# Side-chain substitutions in a minibinder against a CinA C-terminal domain-containing protein

The target is a CinA C-terminal domain-containing protein from Propionibacteriaceae.

Target sequence: MSLAEDVIKKMAGRTVTLSTCESLTGGGIGAALTSVPGASAVFRGALVTYARELKASLAGVDEELIANEGVVNELTALQMALGAQAACGSDWAVSTTGVAGPTETDGAKVGTVWFAVVGPRVGMSDWPEYTELKQFEGDREQIRSAAIEHALSMLLRVL

Starting binder: MRRRRLTPKERRLLRRFRYAERQIERYRDRKRRDPDLPDRWLELFERERDHALRRLIRSLRRRR

Co-folded model of the target and the binder:
């Protein structure tokens, strides 16, 4: 059973929905999820904010943050996930932003990827919110593939 | 006279507060053009704003 199948099965069982905001992965997380029969009960949609300015205009990432700190950092990943949650109306969202290569971005080494997962914003003030930084090895496609797998694995751990 | 400085944590909380305020403004502008936009966008960012503010105030009070 693939990680995507595990995510869909677990979230369907809980009757909760998911969206993504992807940069370096280019929609690959969404593609993996939608390959699973029954995904429509869980997966609501994705924002692919590949260009820097789309992180602000589509996902609502703070323009001042992007200008001062770039797009490969914890807070940008967090805001991307929140943006997907709002735009797609999902209970959960996952985001990825990082450097697939072959050259650096915003001073970050190739293979540097930030992840964020946000959960339902209900009831309590301490909502599910997780961020992780990973350093992946390999060429561009290996890094993108590893980031997709890590995003799905991260979801499974916090669900 | 000494100026009070925010800690790194307090600075992050202030940035989150300001971010949520900007999203609330964006949502209200969009809602005027499309009144059928779901209220959960406003609710989400109002909760983010209030959450960040409460944590910031708590941190400031702890240092008094």
């Amino acid at each position: 059973m693939s990680l995507a199948e595990d995510v869909i099965k677990k979230m369907a069982g809980r009757t909760v929905t998911l969206s993504t905001c992807e940069s370096l992965t280019g929609g690959g997380i969404g593609a993996a999820l939608t390959s699973v029969p029954g995904a429509s009960a869980v997966f609501r949609g994705a924002l692919v904010t590949y260009a820097r300015e789309l992180k602000a205009s589509l996902a609502g990432v703070d323009e001042e943050l992007i200008a001062n700190e770039g797009v490969v950092n914890e807070l940008t990943a967090l805001q991307m996930a929140l943006g997907a949650q709002a735009a797609c109306g999902s209970d959960w969202a996952v985001s990825t932003t990082g450097v697939a290569g072959p050259t650096e971005t915003d001073g970050a080494k190739v293979g540097t990827v930030w992840f964020a997962v946000v959960g339902p914003r209900v009831g309590m003030s301490d909502w599910p919110e997780y961020t992780e930084l990973k350093q992946f090895e390999g060429d561009r496609e290996q890094i993108r593939s590893a980031a997709i797998e890590h995003a799905l694995s991260m979801l499974l751990r916090v669900l | 006279m000494r100026r009070r400085r925010l800690t790194p944590k307090e600075r992050r909380l202030l940035r989150r507060f300001r971010y949520a305020e900007r999203q609330i403004e964006r949502y209200r502008d969009r809602k005027r053009r499309d009144p059928d936009l779901p209220d959960r966008w406003l609710e989400l960012f109002e909760r983010e704003r209030d959450h960040a503010l409460r944590r910031l105030i708590r941190s400031l009070r702890r240092r008094r």

All structures and outcomes here come from computation, and none has been measured in an experiment.

## The binder's two helices

The first design puts lysine in place of Trp41, in the binder's second helix. The starting sequence is the reference for now, and it cannot be placed reliably on the target, so its residues have no contacts to report. The variant ranks lower, and its position is also uncertain. Trading a large aromatic ring for a flexible, charged chain may remove useful packing surface, but no contacts confirm this.

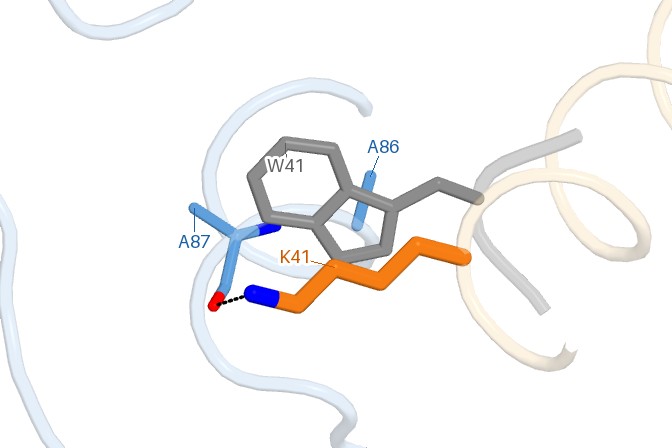
Lysine in place of Trp41 near target Ala86 and Ala87, with the old side chain in gray, the new one in orange and target residues in blue. Throughout, dashed lines are the polar contacts of just the one model drawn; the text goes by what most predictions agree on, which may be fewer bonds.

Next come lysine in place of Arg15, in the first helix, and isoleucine in place of Leu44, in the second. This design scores about level with the reference and is not kept. It does yield a modelled interface: Lys15 forms a salt bridge with target Glu69 and rests against target Leu75, while Ile44 meets target Gln85 and Ala86. Both substitutions preserve the original chemistry, which may be why the ranking holds.

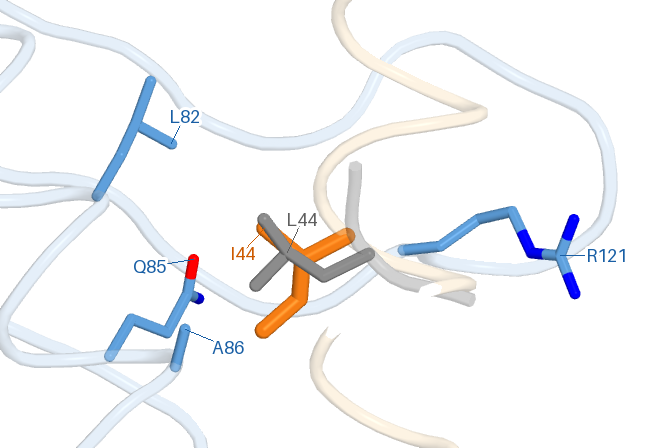
Isoleucine in place of Leu44, with target Leu82, Gln85, Ala86 and Arg121.

With proline in place of Arg22 in the first helix and glutamine in place of Glu48 in the second, computed binding goes down. No dependable binding position emerges. Proline tends to disrupt helices and glutamine removes a charge, so either could be responsible.

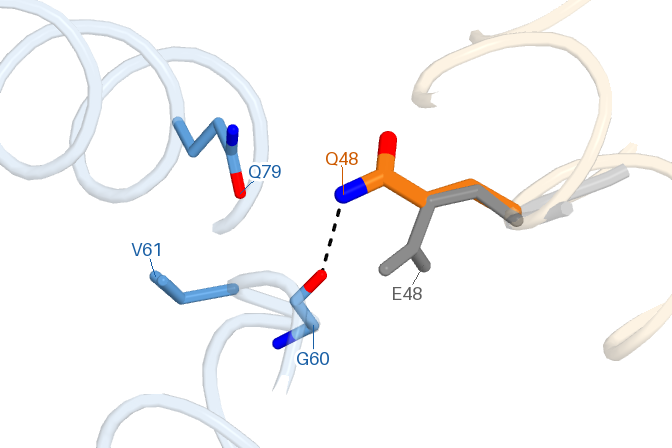
Glutamine in place of Glu48 near target Gly60, Val61 and Gln79, with the old binder laid onto the new pose.

Aspartate in place of Arg47 and tyrosine in place of His51 both alter the second helix. The ranking is essentially unchanged, and the reference stays. The binder's placement remains unresolved, leaving no contacts to interpret.

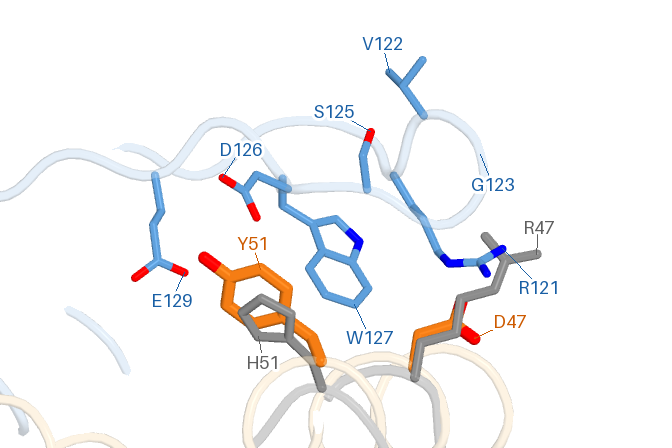
Tyrosine in place of His51 and aspartate in place of Arg47, near target Arg121, Ser125, Asp126 and Trp127.

Tyrosine in place of His51 is then tried alone. It scores below the reference, again without a settled position. Asp47 may have offset the tyrosine's cost in the previous design, though that is a weak inference with neither complex well defined.

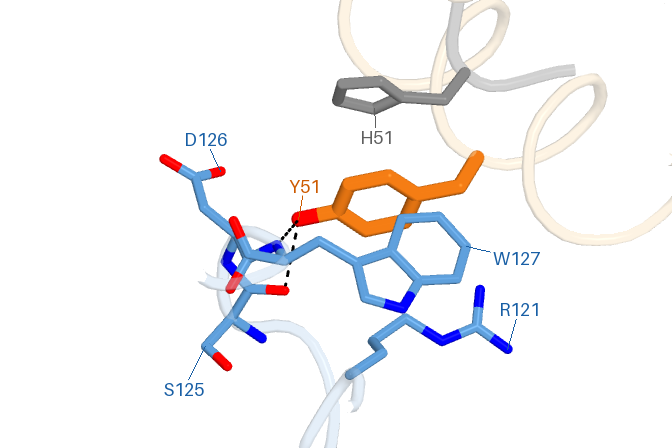
Tyrosine in place of His51, with target Arg121, Ser125, Asp126 and Trp127.

The next design has lysine in place of Arg11, in the first helix. It ranks far higher and becomes the reference, so Lys11 is carried forward. The binder now has a defined position on the target, yet Lys11 itself makes no consistent contact there and keeps the same positive charge. The contacts do not explain this gain.

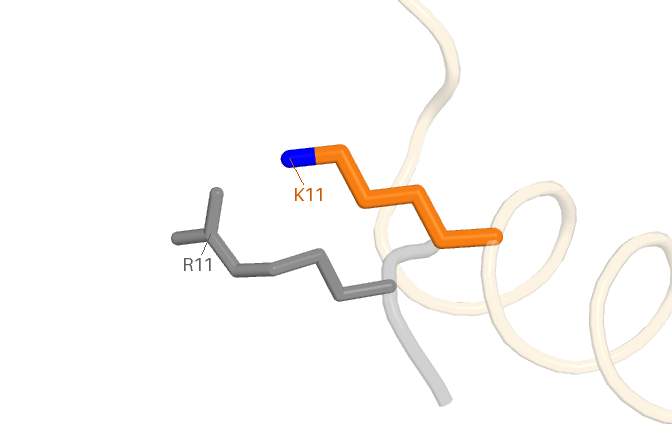
Lysine in place of Arg11, with no target residue close enough to be drawn.

## Side chains facing the target's loops

Leucine goes in place of Arg16, a first-helix residue that forms a salt bridge with target Glu129 while sitting near the positive charge of target Arg121. Computed binding goes down sharply, and the binder loses its defined position. Leucine would relieve any repulsion from the target's arginine, but it cannot pair with the glutamate, which suggests that the salt bridge matters more.

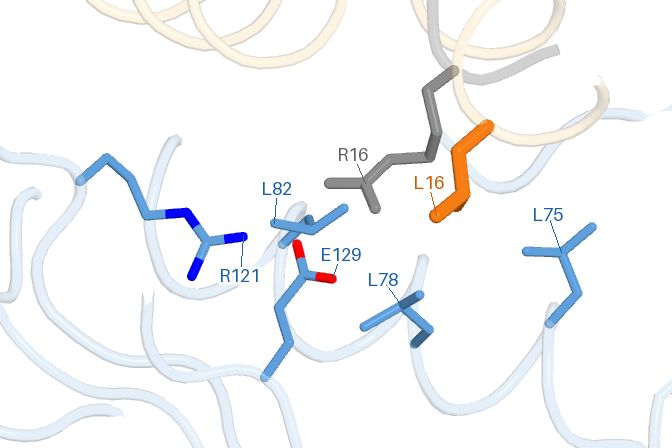
Leucine in place of Arg16, with target Leu75, Leu78, Leu82, Arg121 and Glu129.

Another design combines lysine in place of Arg22 with tyrosine in place of His51. In the reference, Arg22 makes a salt bridge to target Asp62, while His51 hydrogen-bonds to the backbone of target Ser125 and lies against target Trp127. The pair scores far below the reference, with no reliable placement. Lysine keeps the charge, making tyrosine the likelier culprit, but this design cannot separate them.

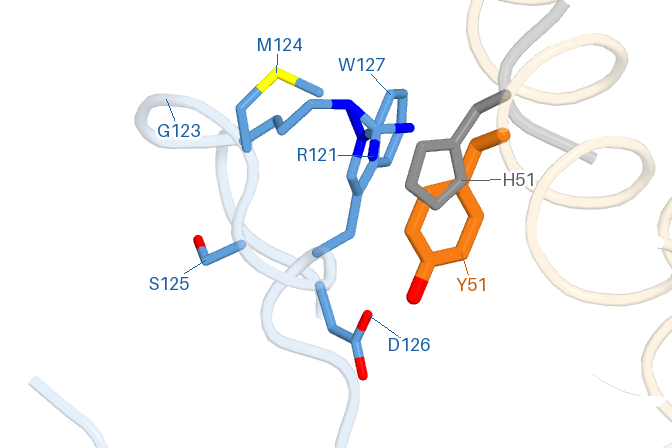
Tyrosine in place of His51, beside target Arg121 and the loop from Gly123 to Trp127.

Alanine in place of Tyr19 comes with tyrosine in place of Glu48. Tyr19, on the first helix, hydrogen-bonds to the backbone of target Gly60 and touches target Gln79; Glu48 forms a salt bridge with target Arg121 and leans on target Trp127. The design ranks far lower, and the complex becomes ill-defined. Losing the ring on one helix or the charge pair on the other could each account for that.

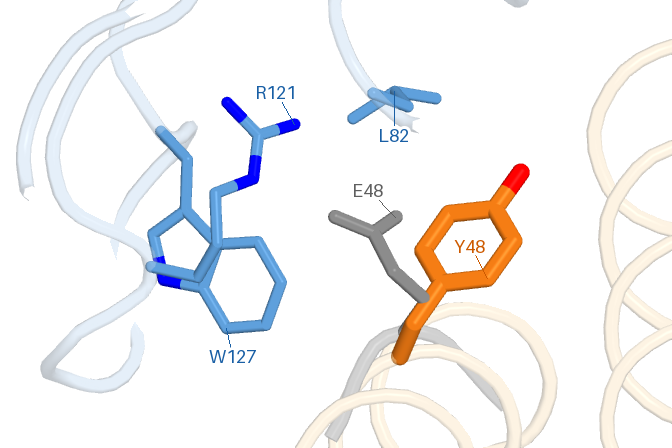
Tyrosine in place of Glu48 near target Leu82, Arg121 and Trp127, with the variant laid onto the earlier design's pose.

Glutamate in place of Lys9 is paired with tyrosine in place of His51. Lys9, in the first helix, has no regular partner on the target, whereas His51 engages target Ser125 and Trp127. Computed binding falls steeply, and no clear binding position survives. The charge reversal cannot be judged apart from the tyrosine.

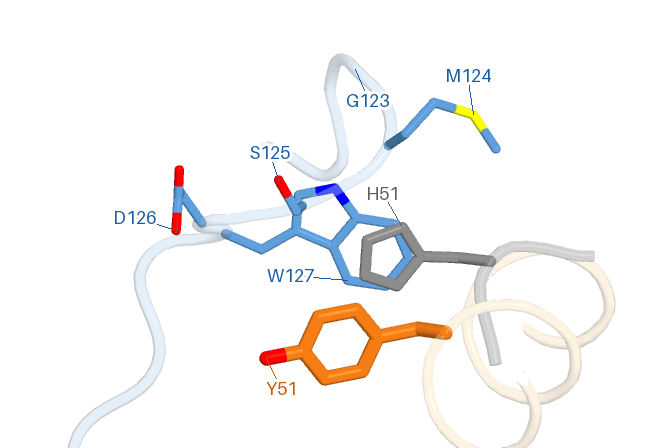
Tyrosine in place of His51, facing target Gly123, Met124, Ser125, Asp126 and Trp127.

The following design has histidine in place of Arg26 and aspartate in place of His51. Arg26 reaches from the first helix to hydrogen-bond with the backbone of target Ala56 and Ser57, and His51 has the loop contacts just described. This one scores far below the reference and cannot be placed with confidence. Aspartate has no ring to lay against target Trp127 and might be repelled by target Asp126, although the shorter side chain at binder position 26 could contribute too.

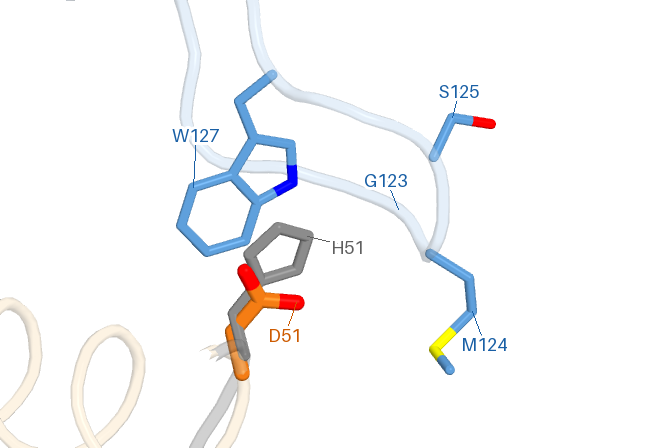
Aspartate in place of His51 near target Gly123, Met124, Ser125 and Trp127, with the variant laid onto the earlier design's pose.

Tyrosine in place of His51 is now the only substitution to the Lys11 reference, changing the residue that meets target Ser125 and Trp127. It ranks far lower, and the binder's position dissolves into uncertainty. Tyrosine alone is thus enough for a large loss, so its pairings with Lys22 and Glu9 say little about those residues. Histidine's compact ring probably allows packing and a backbone hydrogen bond at a spacing that the longer tyrosine cannot match.

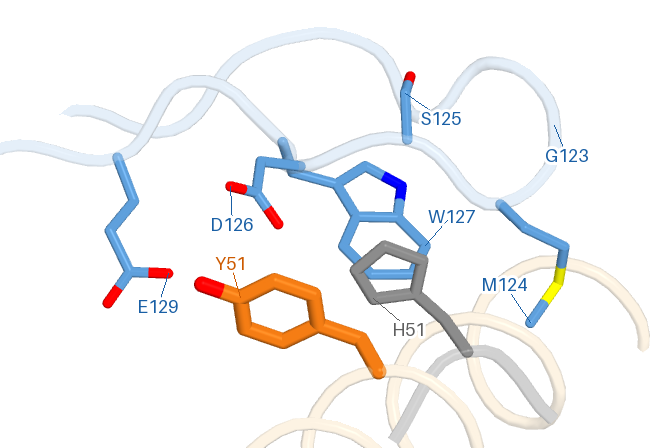
Tyrosine in place of His51, with the target loop from Gly123 to Trp127 and target Glu129.

## The target helix around Leu82 and its surroundings

Phenylalanine goes in place of both Leu44 and Arg54 on the second helix. Leu44 sits against target Gln85 and Ala86, and Arg54 against target Met124. Computed binding goes up greatly, and this becomes the reference, with both phenylalanines carried forward alongside Lys11.

Phe44 keeps the leucine's partners and also reaches target Leu82 and Arg121, while Phe54 stays on target Met124. Elsewhere, binder Arg16 gains contact with target Leu82, binder Trp41 meets target Ala59, and binder Glu48 comes near the like charge of target Glu129. Binder Arg40 and Phe45 lose packing against target Ala87 and Leu82, respectively, and binder Arg47 loses a hydrogen bond to the backbone of target Arg121. The larger ring plausibly covers the target helix better, and methionine is a good partner for aromatics, but neither substitution can be credited alone.

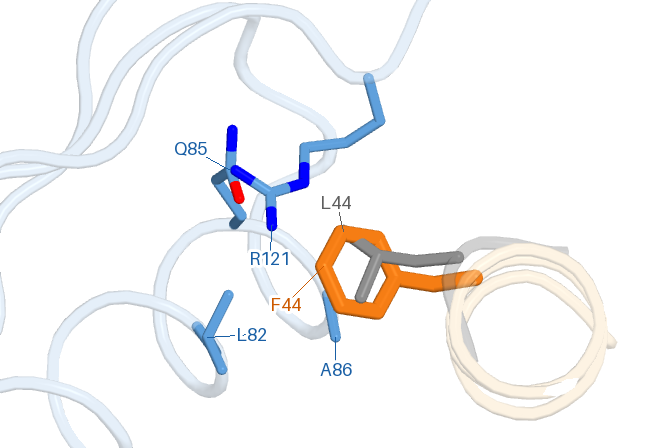
Phenylalanine in place of Leu44, with target Leu82, Gln85, Ala86 and Arg121.

Lysine in place of Arg26 changes a residue that now hydrogen-bonds to the backbone of target Ala56. The design ranks about even with the reference and is not adopted. Lys26 gives up that bond and only grazes target Glu63, so the bond appears dispensable.

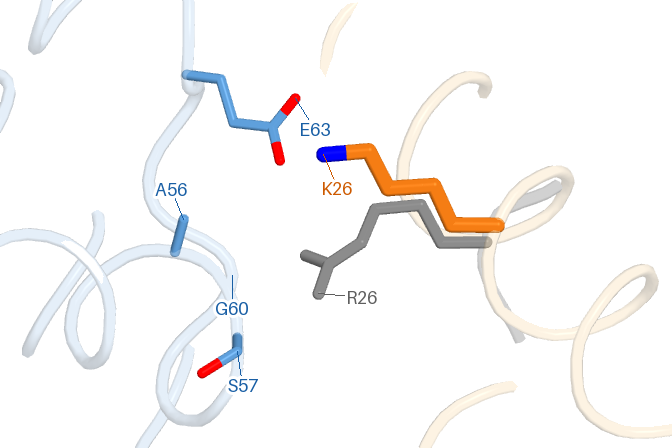
Lysine in place of Arg26, with target Ala56, Ser57, Gly60 and Glu63.

Serine goes in place of Phe44, whose ring spans target Leu82, Gln85, Ala86 and Arg121. The result scores below the reference. Ser44 touches only target Ala86, and binder Phe45 regains contact with target Leu82, apparently without making up the difference. This supports a role for nonpolar bulk at position 44, though it does not isolate phenylalanine's advantage over leucine.

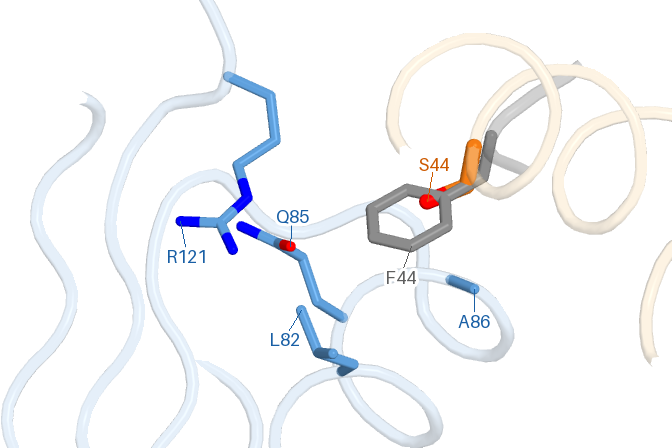
Serine in place of Phe44, with target Leu82, Gln85, Ala86 and Arg121.

## Rings and charges near target Gly60, Arg121 and Trp127

Alanine in place of Tyr19 is combined with tyrosine in place of His51. In this reference, Tyr19 lies across target Gly60, Asp62 and Gln79 and hydrogen-bonds to the glycine's backbone. His51 contacts target Met124 and Trp127, with hydrogen bonds to that tryptophan and the backbone of target Ser125. The design ranks far lower.

Ala19 retains only target Asp62. Tyr51 still lies along the target loop, but its hydrogen bond goes to the backbone of Trp127. Binder Arg15 and Arg22 gain salt bridges to target Glu69 and Glu64, respectively, while binder Arg16, Gln23 and Arg26 lose contacts with target Leu82, Gly60 and Ala56. The first helix seems to shift, perhaps for want of its ring, but Tyr51 has already been costly alone.

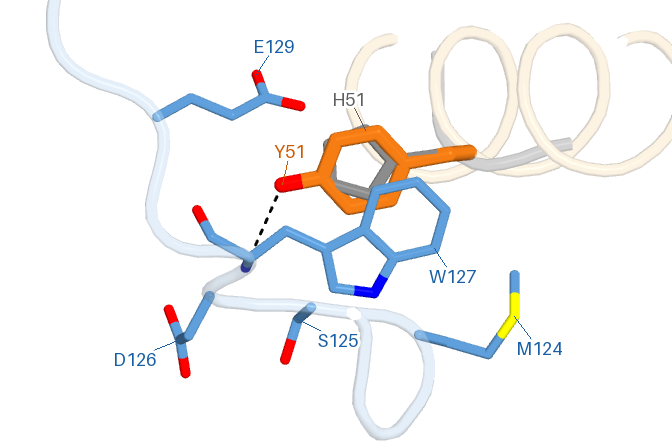
Tyrosine in place of His51 near target Met124, Ser125, Asp126 and Trp127, with the old binder laid onto the new pose.

Leucine in place of Arg16 is next paired with tyrosine in place of Phe45. Arg16 touches target Leu82 as well as bridging to target Glu129, and Phe45, on the second helix, rests on target Ala86. Computed binding goes far down. Leu16 merely brushes target Leu78 and Glu129, whereas Tyr45 keeps its alanine contact. Binder Trp41 leaves target Ala59, and binder Arg40 trades packing against target Ala86 for a hydrogen bond to its backbone. The lost salt bridge is the likeliest cause, given the earlier result for Leu16 alone.

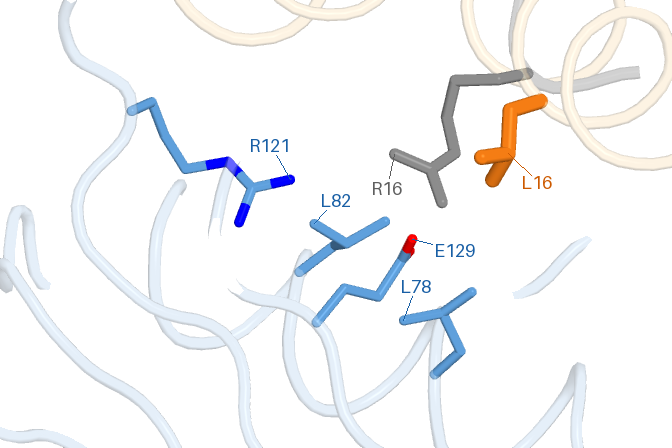
Leucine in place of Arg16, with target Leu78, Leu82, Arg121 and Glu129.

Phenylalanine in place of Tyr19 removes the hydroxyl from a residue that hydrogen-bonds to the backbone of target Gly60. It scores about the same as the reference, which stays. Phe19 lacks the bond but still covers target Gly60, Asp62 and Gln79, although binder Trp41 loses touch with target Ala59 and Gly83. Whatever position 19 contributes seems to come mainly from the ring.

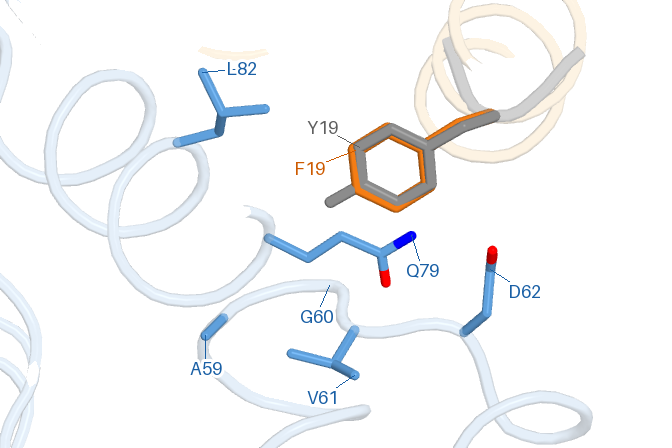
Phenylalanine in place of Tyr19, near target Gly60, Asp62, Gln79 and Leu82.

Arginine goes in place of Glu48, which pairs with target Arg121, touches target Trp127 and sits near the negative charge of target Glu129. The design ranks far lower. Arg48 keeps the tryptophan contact and hydrogen-bonds to target Gln85, but forms no salt bridge with the nearby glutamate. Binder His51 gains a hydrogen bond to target Asp126, and binder Arg16 leaves target Leu82. Pairing with target Arg121 probably outweighs the new hydrogen bonds, consistent with the losses in the designs carrying Gln48 or Tyr48.

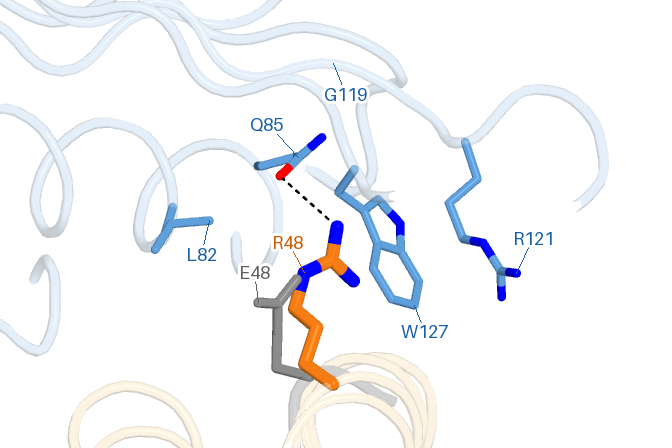
Arginine in place of Glu48, near target Leu82, Gln85, Arg121 and Trp127.

## The interface as a whole

The best design has lysine in place of Arg11 and phenylalanine in place of both Leu44 and Arg54. It ranks far higher than the start, and its interface is predicted with confidence.

Final binder: MRRRRLTPKEKRLLRRFRYAERQIERYRDRKRRDPDLPDRWLEFFERERDHALFRLIRSLRRRR

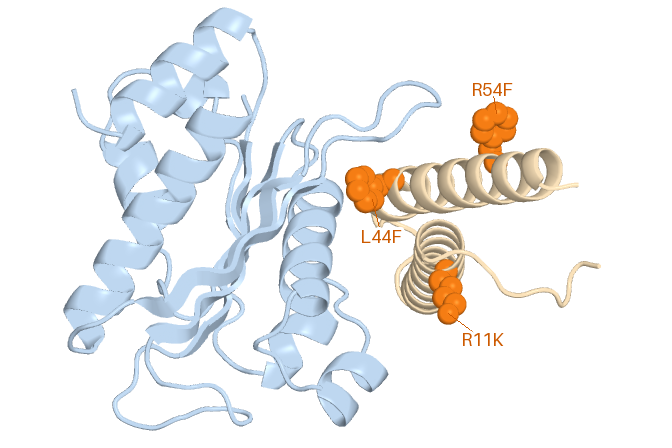
The whole final complex, with the target in pale blue, the binder in pale orange and the substituted Lys11, Phe44 and Phe54 side chains as orange spheres.

The predictions favor broad nonpolar side chains over the target helix from Leu82 to Ala87. Binder Trp41 and Phe44 fill that role, and lysine at 41 or serine at 44 ranks lower. Position 19 accepts either tyrosine or phenylalanine against target Gly60 and Gln79. Binder Phe54 lies against target Met124, though its separate contribution is untested.

Around that packing, the predictions favor complementary charges: arginine at binder position 16 for target Glu129, and glutamate at 48 for target Arg121, even though each also has a like charge nearby. Histidine is preferred at 51, against the target loop from Met124 to Trp127. Position 26 tolerates lysine as well as arginine, and lysine is favored at 11 for reasons the contacts do not reveal. For predicted binding, the clearest things to avoid are leucine at 16, a reversed charge at 48 and tyrosine at 51.